The binder, a nanobody, covers a patch of helices and loops on its target, a pathogenicity island protein. The patch includes a largely nonpolar helix, the loop that follows it, and a neighboring surface of aromatic and charged side chains.

Target sequence: MNKEEIKKIVVDYINKNESASYAELQWLFEKKGYDYKGKLLSCSDVCEHVVFWSGWNAEAFDLMTELLHEGVAYREPAHPLRYLMDGAALTLPKVQRAVQYKTDHWAPVVFVKGLDPELMTSQVKIKAEGTE

Starting binder: EVQLVESGGGLVQAGGSLRLSCAASGFTYGPTAWTWYRQAPGKEREWVAAISRNGQTLYADSVKGRFTISRDNSKNTVYLQMNSLKPEDTAVYYCNVTLRDDDGRRYNYWGQGTQVTVSS

In silico complex, binder last:
């Protein structure tokens, strides 16, 4: 299965289910026979030790980045229990505060369908910064 | 169809131990996760411990180091070993299984609950 085929399946899945965790998508990749396995980490661009997921290859992570850029989905924090219920989780210590970590910590997130409300909140924040 | 039967509850002195069991049947596909919840009188139901299909575990802070979740796939059974019990652990404990259908939708099934009472 190639990237374009699995991308359509992922988009349809997120639209039908409202959201998806990395663990859900990993299950979907396995079910459809998409080659996602690798040794990369997806991390915050603010802190390299804030890890969203691991064990995928570049193409699989790039697929998710494309969905974010295209406005198909956005990331939201999620409780780690969601991941256990979805069938897999990272064993790293969990992010609890917005700090610069020195060791890898897991920040569980989900992909939520639609446009990022922070883009709209950021537009409001820009206006609010001018009024503080 | 899907059936969950909890057992192992009872009355125990503070500092004691109990082992809860949850036997499950009626699946076409095995669970993606097993979760123990508890509900004390006058409180909302809260999660306690979870184990995923691949064996990863998660515990609520109030029980870490005292409770251990495990499972026996050959018996479709999950266990909650509860050590160093405190009166505040008194609650009805519920087993929950998470299943997925062919479309990837999650369904949760609940057991009837088993009473745990910890006396001081």
């Amino acid at each position: 299965m190639n990237k374009e085929e699995i991308k359509k399946i992922v988009v349809d899945y997120i639209n039908k289910n409202e959201s998806a965790s990395y663990a859900e998508l990993q299950w979907l990749f396995e079910k459809k026979g998409y080659d996602y396995k690798g040794k990369l980490l997806s991390c915050s661009d603010v802190c390299e030790h804030v890890v969203f997921w691991s064990g995928w290859n570049a193409e699989a992570f790039d697929l998710m980045t494309e969905l974010l850029h295209e406005g198909v989905a956005y990331r939201e924090p999620a409780h780690p229990l969601r991941y256990l219920m979805d069938g897999a989780a990272l064993t790293l210590p969990k992010v609890q505060r917005a700090v610069q970590y020195k060791t890898d910590h897991w920040a569980p997130v989900v992909f939520v369908k639609g446009l990022d409300p922070e883009l709209m909140t950021s537009q409001v924040k820009i206006k609010a910064e001018g009024t503080e | 169809e899907v059936q969950l039967v909890e057992s192992g509850g009872g009355l125990v002195q503070a500092g004691g131990s109990l082992r809860l069991s949850c036997a499950a049947s009626g699946f076409t596909y095995g669970p993606t996760a097993w979760t123990w919840y508890r509900q004390a009188p006058g409180k909302e139901r809260e999660w306690v411990a979870a184990i995923s299909r691949n064996g990863q575990t998660l515990y609520a802070d109030s029980v870490k180091g005292r409770f251990t979740i495990s499972r026996d796939n050959s018996k479709n059974t999950v266990y909650l070993q509860m050590n160093s019990l405190k009166p505040e652990d008194t609650a009805v404990y519920y087993c929950n299984v998470t299943l997925r259908d062919d479309d990837g939708r999650r369904y949760n099934y609940w057991g009837q609950g088993t009473q745990v009472t910890v006396s001081s």

Numbering is sequential along each chain and follows no antibody scheme. Every structure and outcome here is a computed prediction, with no laboratory measurement behind it. Each round makes replacements in the incumbent, the best binder so far.

Q: Binder R53 in CDR2 grazes target G87, binder L58 rests on target P80, L81 and L84, and R105 in CDR3 has no steady partner. Do R53→F, L58→Y and R105→K together make the binder stickier?

A: No, it is predicted to be about equally sticky, so the incumbent stays. The pose shifts: F53 meets target W27 and E30, Y58 lies on target G87, A88 and A89, and K105 grazes target N17. Binder T32 and A33 leave target M85 for other partners, so gains and losses may cancel.

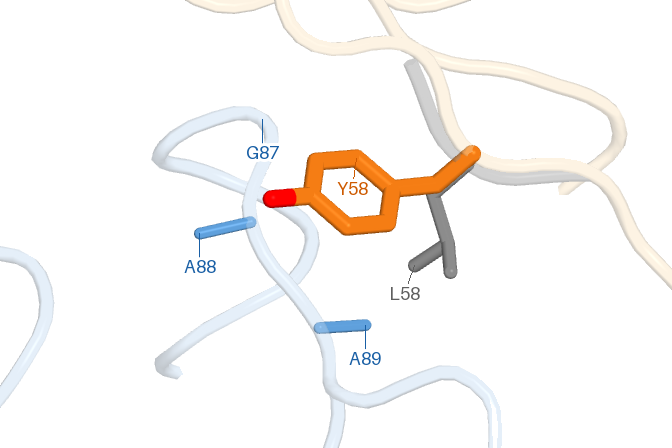
L58→Y is shown with the old binder laid onto the new pose, the old side chain gray, the new one orange, and target G87, A88 and A89 blue. The close-ups each come from a single predicted structure, whose polar contacts are dashed; the text follows the consensus of the predictions, so the two can differ.

Q: Binder R53 only grazes target G87, but I'm worried R53→I might wreck binding. Should I be?

A: No, it is predicted to enhance binding greatly, and I53 is carried forward. Isoleucine also just grazes G87, while binder R100 gains a hydrogen bond to the backbone of target D86. Shedding a flexible, charged side chain may help, but the local contacts do not explain so large a gain.

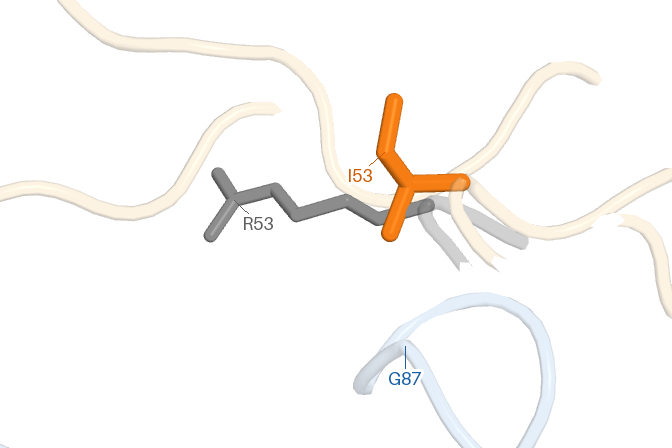
R53→I is shown beside target G87.

Q: Binder L58 lies against target P80, L81 and L84. Does L58→E reduce affinity?

A: Yes, predicted affinity decreases, and leucine stays. Glutamate forms a salt bridge with target K94 but loses target L81, and binder A50 comes off target L84. The bridge probably cannot repay the cost of putting a charge against a nonpolar surface.

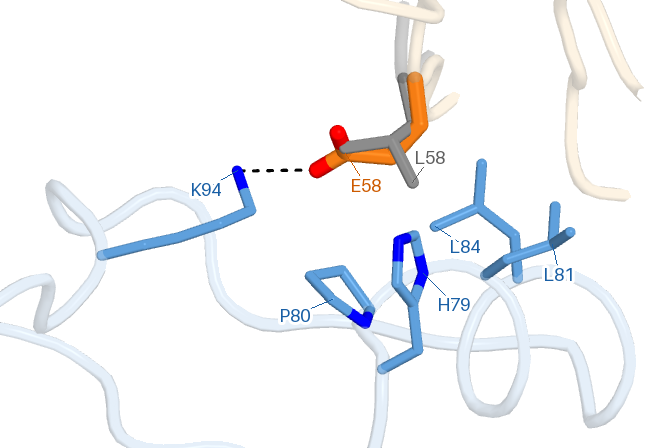
L58→E is shown with target P80, L81, L84 and K94.

Q: Binder R100 in CDR3 leans on target W27 and holds target D86 through a salt bridge and a hydrogen bond to its backbone. Would the R100→I variant bind more weakly than the incumbent, or more strongly?

A: Much more weakly, by prediction, so arginine stays. Isoleucine keeps W27 but loses D86, and binder D102 loses its backbone hydrogen bond to target K31. A short hydrocarbon apparently cannot replace arginine's reach and polar tip.

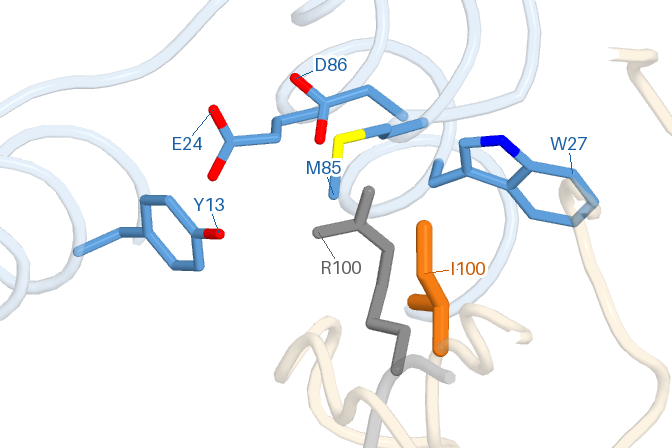
R100→I is shown with target E24, W27 and D86.

Q: Binder D101 in CDR3 just brushes target W27. Does D101→E make the binder stickier?

A: No, it is modelled as less sticky and is dropped. Glutamate keeps the charge and the faint contact, while binder A50 loses target L84. The contacts at position 101 offer no clear explanation.

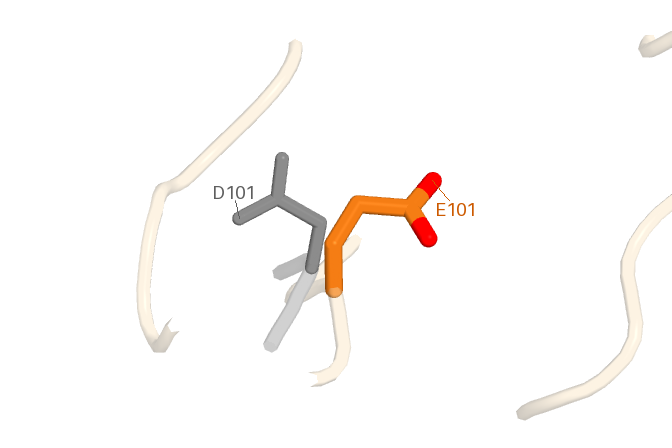
D101→E is shown with no target residue close enough to draw.

Q: The backbone of binder D102 in CDR3 hydrogen-bonds to target K31. Should I worry that D102→W might wreck binding?

A: Yes, binding is predicted to worsen sharply, and aspartate stays. Tryptophan keeps the bond and even settles against K31, so the contacts do not explain the loss. Perhaps the loop needs the negative charge or tolerates bulk poorly.

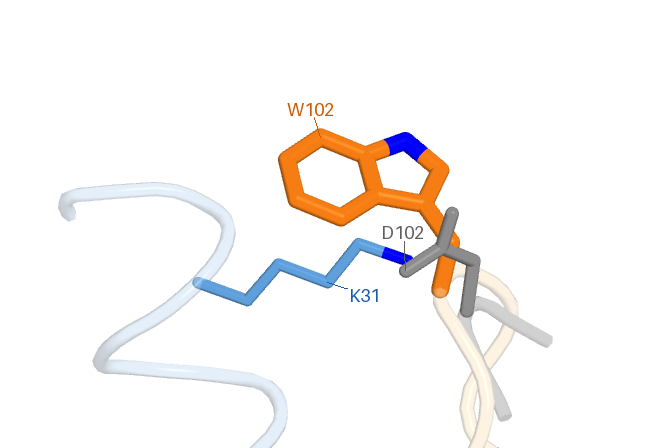
D102→W is shown beside target K31.

Q: Binder G104 in CDR3 skims target Y13 and W27. Does G104→L reduce affinity?

A: Yes, computed affinity decreases, so glycine remains. Leucine lies against target Y13, W27 and L28, but binder A50 and L58 lose target L84, and binder S52 loses its packing against target G87. Accommodating a side chain here may pull CDR2 away.

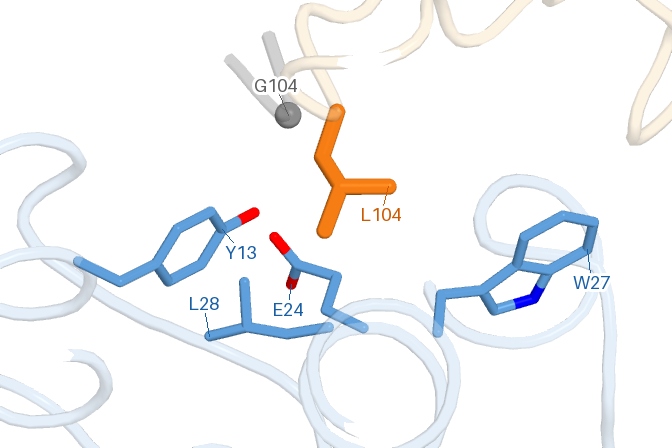
G104→L is shown with target Y13, W27 and L28.

Q: Binder Q56 in CDR2 touches target A89 and hydrogen-bonds to its backbone. Would Q56→N make binding weaker or stronger?

A: Stronger, according to the prediction, and N56 joins the incumbent. The contacts are the same, so they do not explain the gain. The shorter amide may give up less freedom in making that bond.

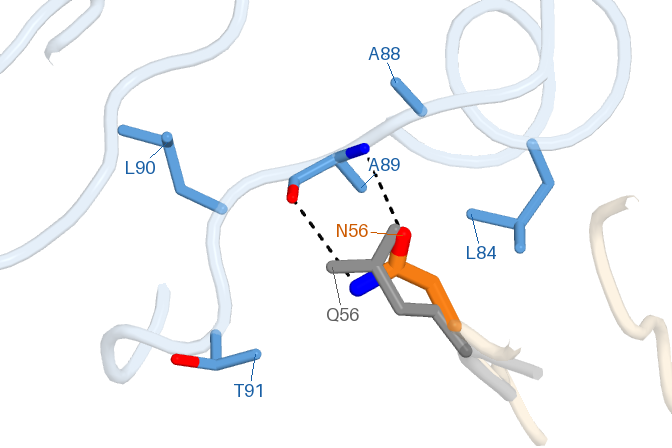
Q56→N is shown with target A88, A89 and L90.

Q: Binder R106 in CDR3 forms salt bridges with target E24 and D86 but presses against the like-charged target R82. Does R106→K make the binder stickier?

A: Yes, it is predicted to be stickier, and K106 is kept. Lysine preserves the bridges and rests against D86 instead of R82. The like charge is still nearby, but a smaller cationic tip may fit more comfortably.

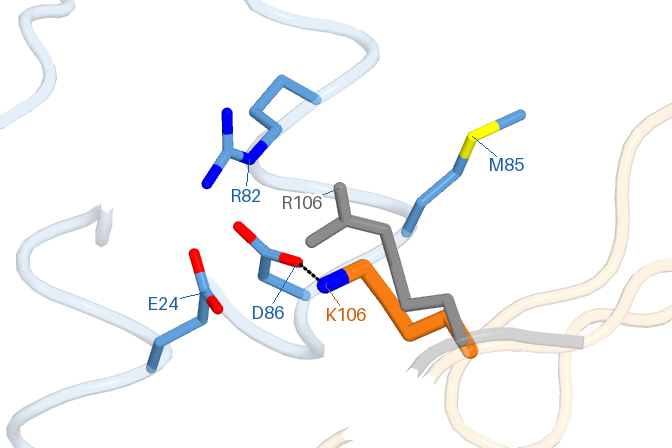
R106→K is shown with target E24, R82 and D86.

Q: In CDR2, A50 rests on target L84, I51 grazes it, and N56 touches target A88 and A89, bonding to the latter's backbone. I'm worried A50→M, I51→Y and N56→L together might wreck binding. Should I be?

A: Yes, binding is predicted to worsen greatly, and none is kept. M50 reaches target L81, L84 and M85, Y51 has no steady partner, and L56 trades the target loop for L84. Binder S52 and I53 also lose target G87. Releasing the loop probably outweighs the added nonpolar contact, though no single replacement can be blamed.

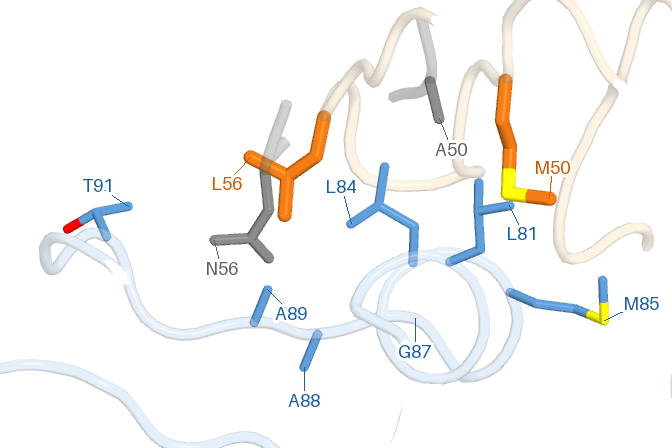
N56→L and A50→M are shown with target L81, L84, M85, A88 and A89.

Q: Binder S52 sits against target L84 and G87, and both it and binder N54 hydrogen-bond to the G87 backbone. N108 in CDR3 brushes target M85. Do S52→A, N54→D and N108→D together reduce affinity?

A: No, predicted affinity increases, and all three are carried forward. A52 keeps the packing without the bond, and D108 still brushes M85. D54 bonds backbone to backbone with G87, takes over target A88 from binder N56, and hydrogen-bonds to the backbone of target A89. A better fit to the loop is plausible, but the credit belongs to the set.

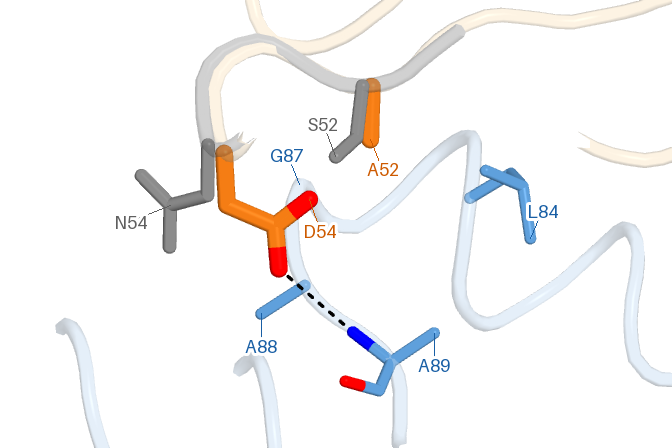
S52→A and N54→D are shown with target L84, G87, A88 and A89.

Q: Binder L58 contacts target P80, L81, L84 and K94. Binder D101 skims target W27, and binder G104 skims target Y13 and W27. Would L58→W, D101→W and G104→I together make binding weaker or stronger?

A: Far weaker binding is expected, and the incumbent stands. The variant cannot be placed reliably on the target, so its contacts are unknown. The combined bulk may be too much to accommodate.

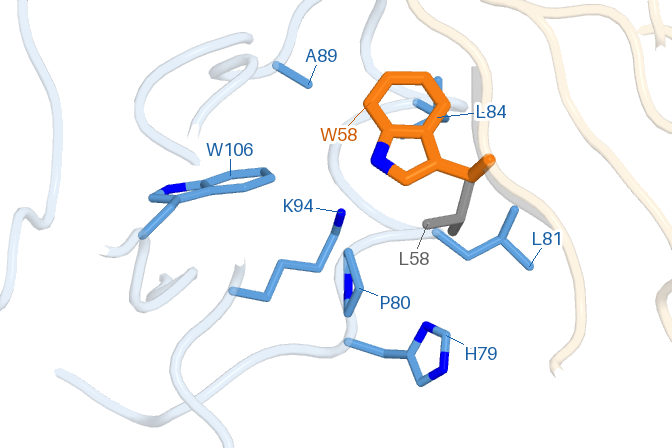
L58→W is shown with the variant laid onto the earlier design's pose, near target P80, L81, L84 and K94.

Q: Binder R105 has no lasting contact with the target. Does R105→K alone make the binder stickier?

A: No, it is modelled as about equally sticky, so arginine remains. Lysine finds no partner either, which probably explains the indifference. Binder D102 loses its bond to target K31 without evident cost.

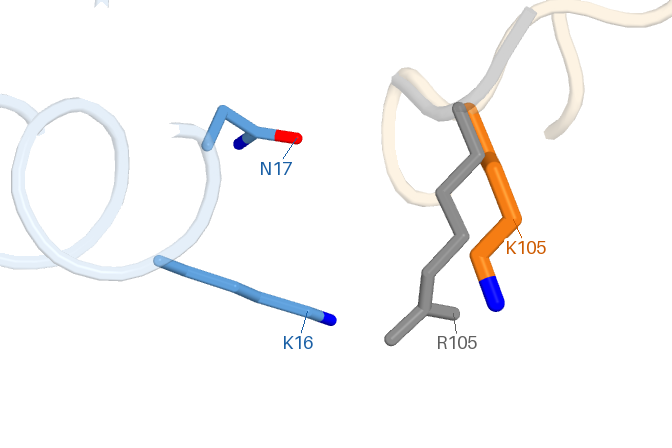
R105→K is shown with target K16 and N17.

Q: Binder A33 in CDR1 sits against target M85. Should I worry that A33→G might wreck binding?

A: No, it seems to leave predicted binding alone, and the incumbent keeps alanine. Glycine only skims target L84 and M85, suggesting that the methyl group contributes little.

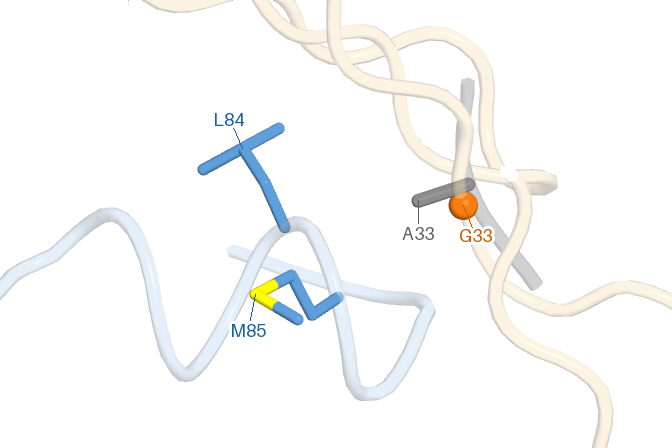
A33→G is shown with target L84 and M85.

Q: Binder R100 now lies against target W27 and hydrogen-bonds to the backbone of target D86. Does R100→F reduce affinity?

A: Yes, predicted affinity decreases, and arginine is retained. Phenylalanine contacts target E24 and D86 but loses W27 and the hydrogen bond. Binder G104 gains a backbone bond to target Y13, while binder D54 and D102 lose theirs to target G87 and K31. As with isoleucine, a nonpolar side chain seems ill suited to this acidic spot.

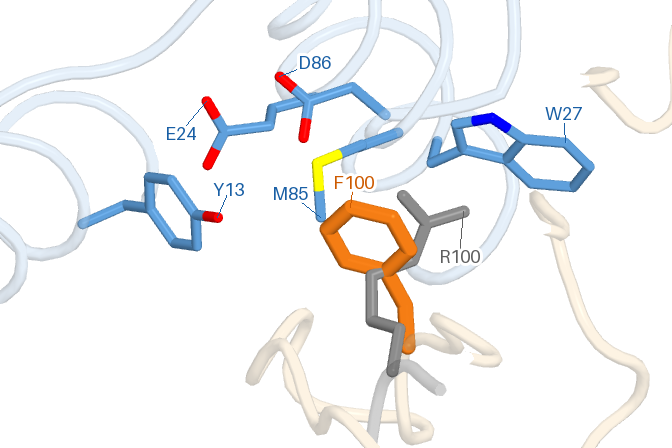
R100→F is shown with target Y13, E24, W27 and D86.

The best design overall carries S52→A, R53→I, N54→D, Q56→N, R106→K and N108→D. It is predicted to bind far better than the starting binder, with a confidently modelled interface.

Final binder: EVQLVESGGGLVQAGGSLRLSCAASGFTYGPTAWTWYRQAPGKEREWVAAIAIDGNTLYADSVKGRFTISRDNSKNTVYLQMNSLKPEDTAVYYCNVTLRDDDGRKYDYWGQGTQVTVSS

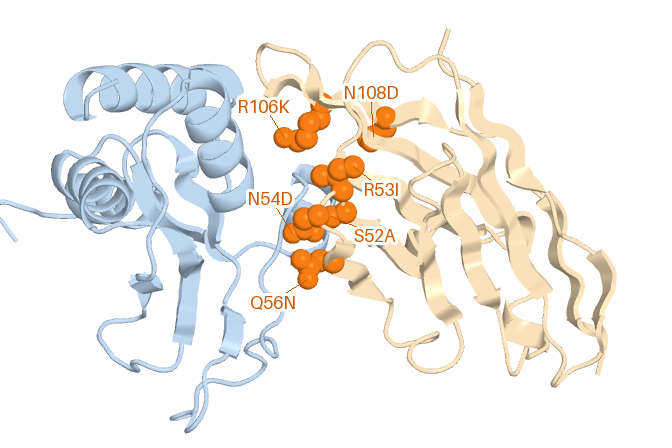
The final complex is shown with the target pale blue, the binder pale orange, and side chains that differ from the start as orange spheres.

The predictions favor a binder that covers the target's nonpolar helix while hydrogen-bonding to the loop beyond it. Binder W47, A50, A52 and L58 supply nonpolar contact across target H79, P80, L81 and L84, and binder T32 bonds to the backbone of target M85. Short polar residues, binder D54 and N56, suit the target backbone from G87 to A89, although D54 is tested only in combination. At binder position 53, isoleucine is strongly favored over arginine.

In CDR3, the predictions favor arginine at 100 against target W27 and D86, and lysine at 106 between target E24 and D86. They also favor leaving binder D101, D102 and G104 alone, while positions 33 and 105 tolerate the conservative replacements tried. They disfavor glutamate at 58, nonpolar residues at 100, added bulk at 101, 102 or 104, and combinations that give up the target loop for more nonpolar contact.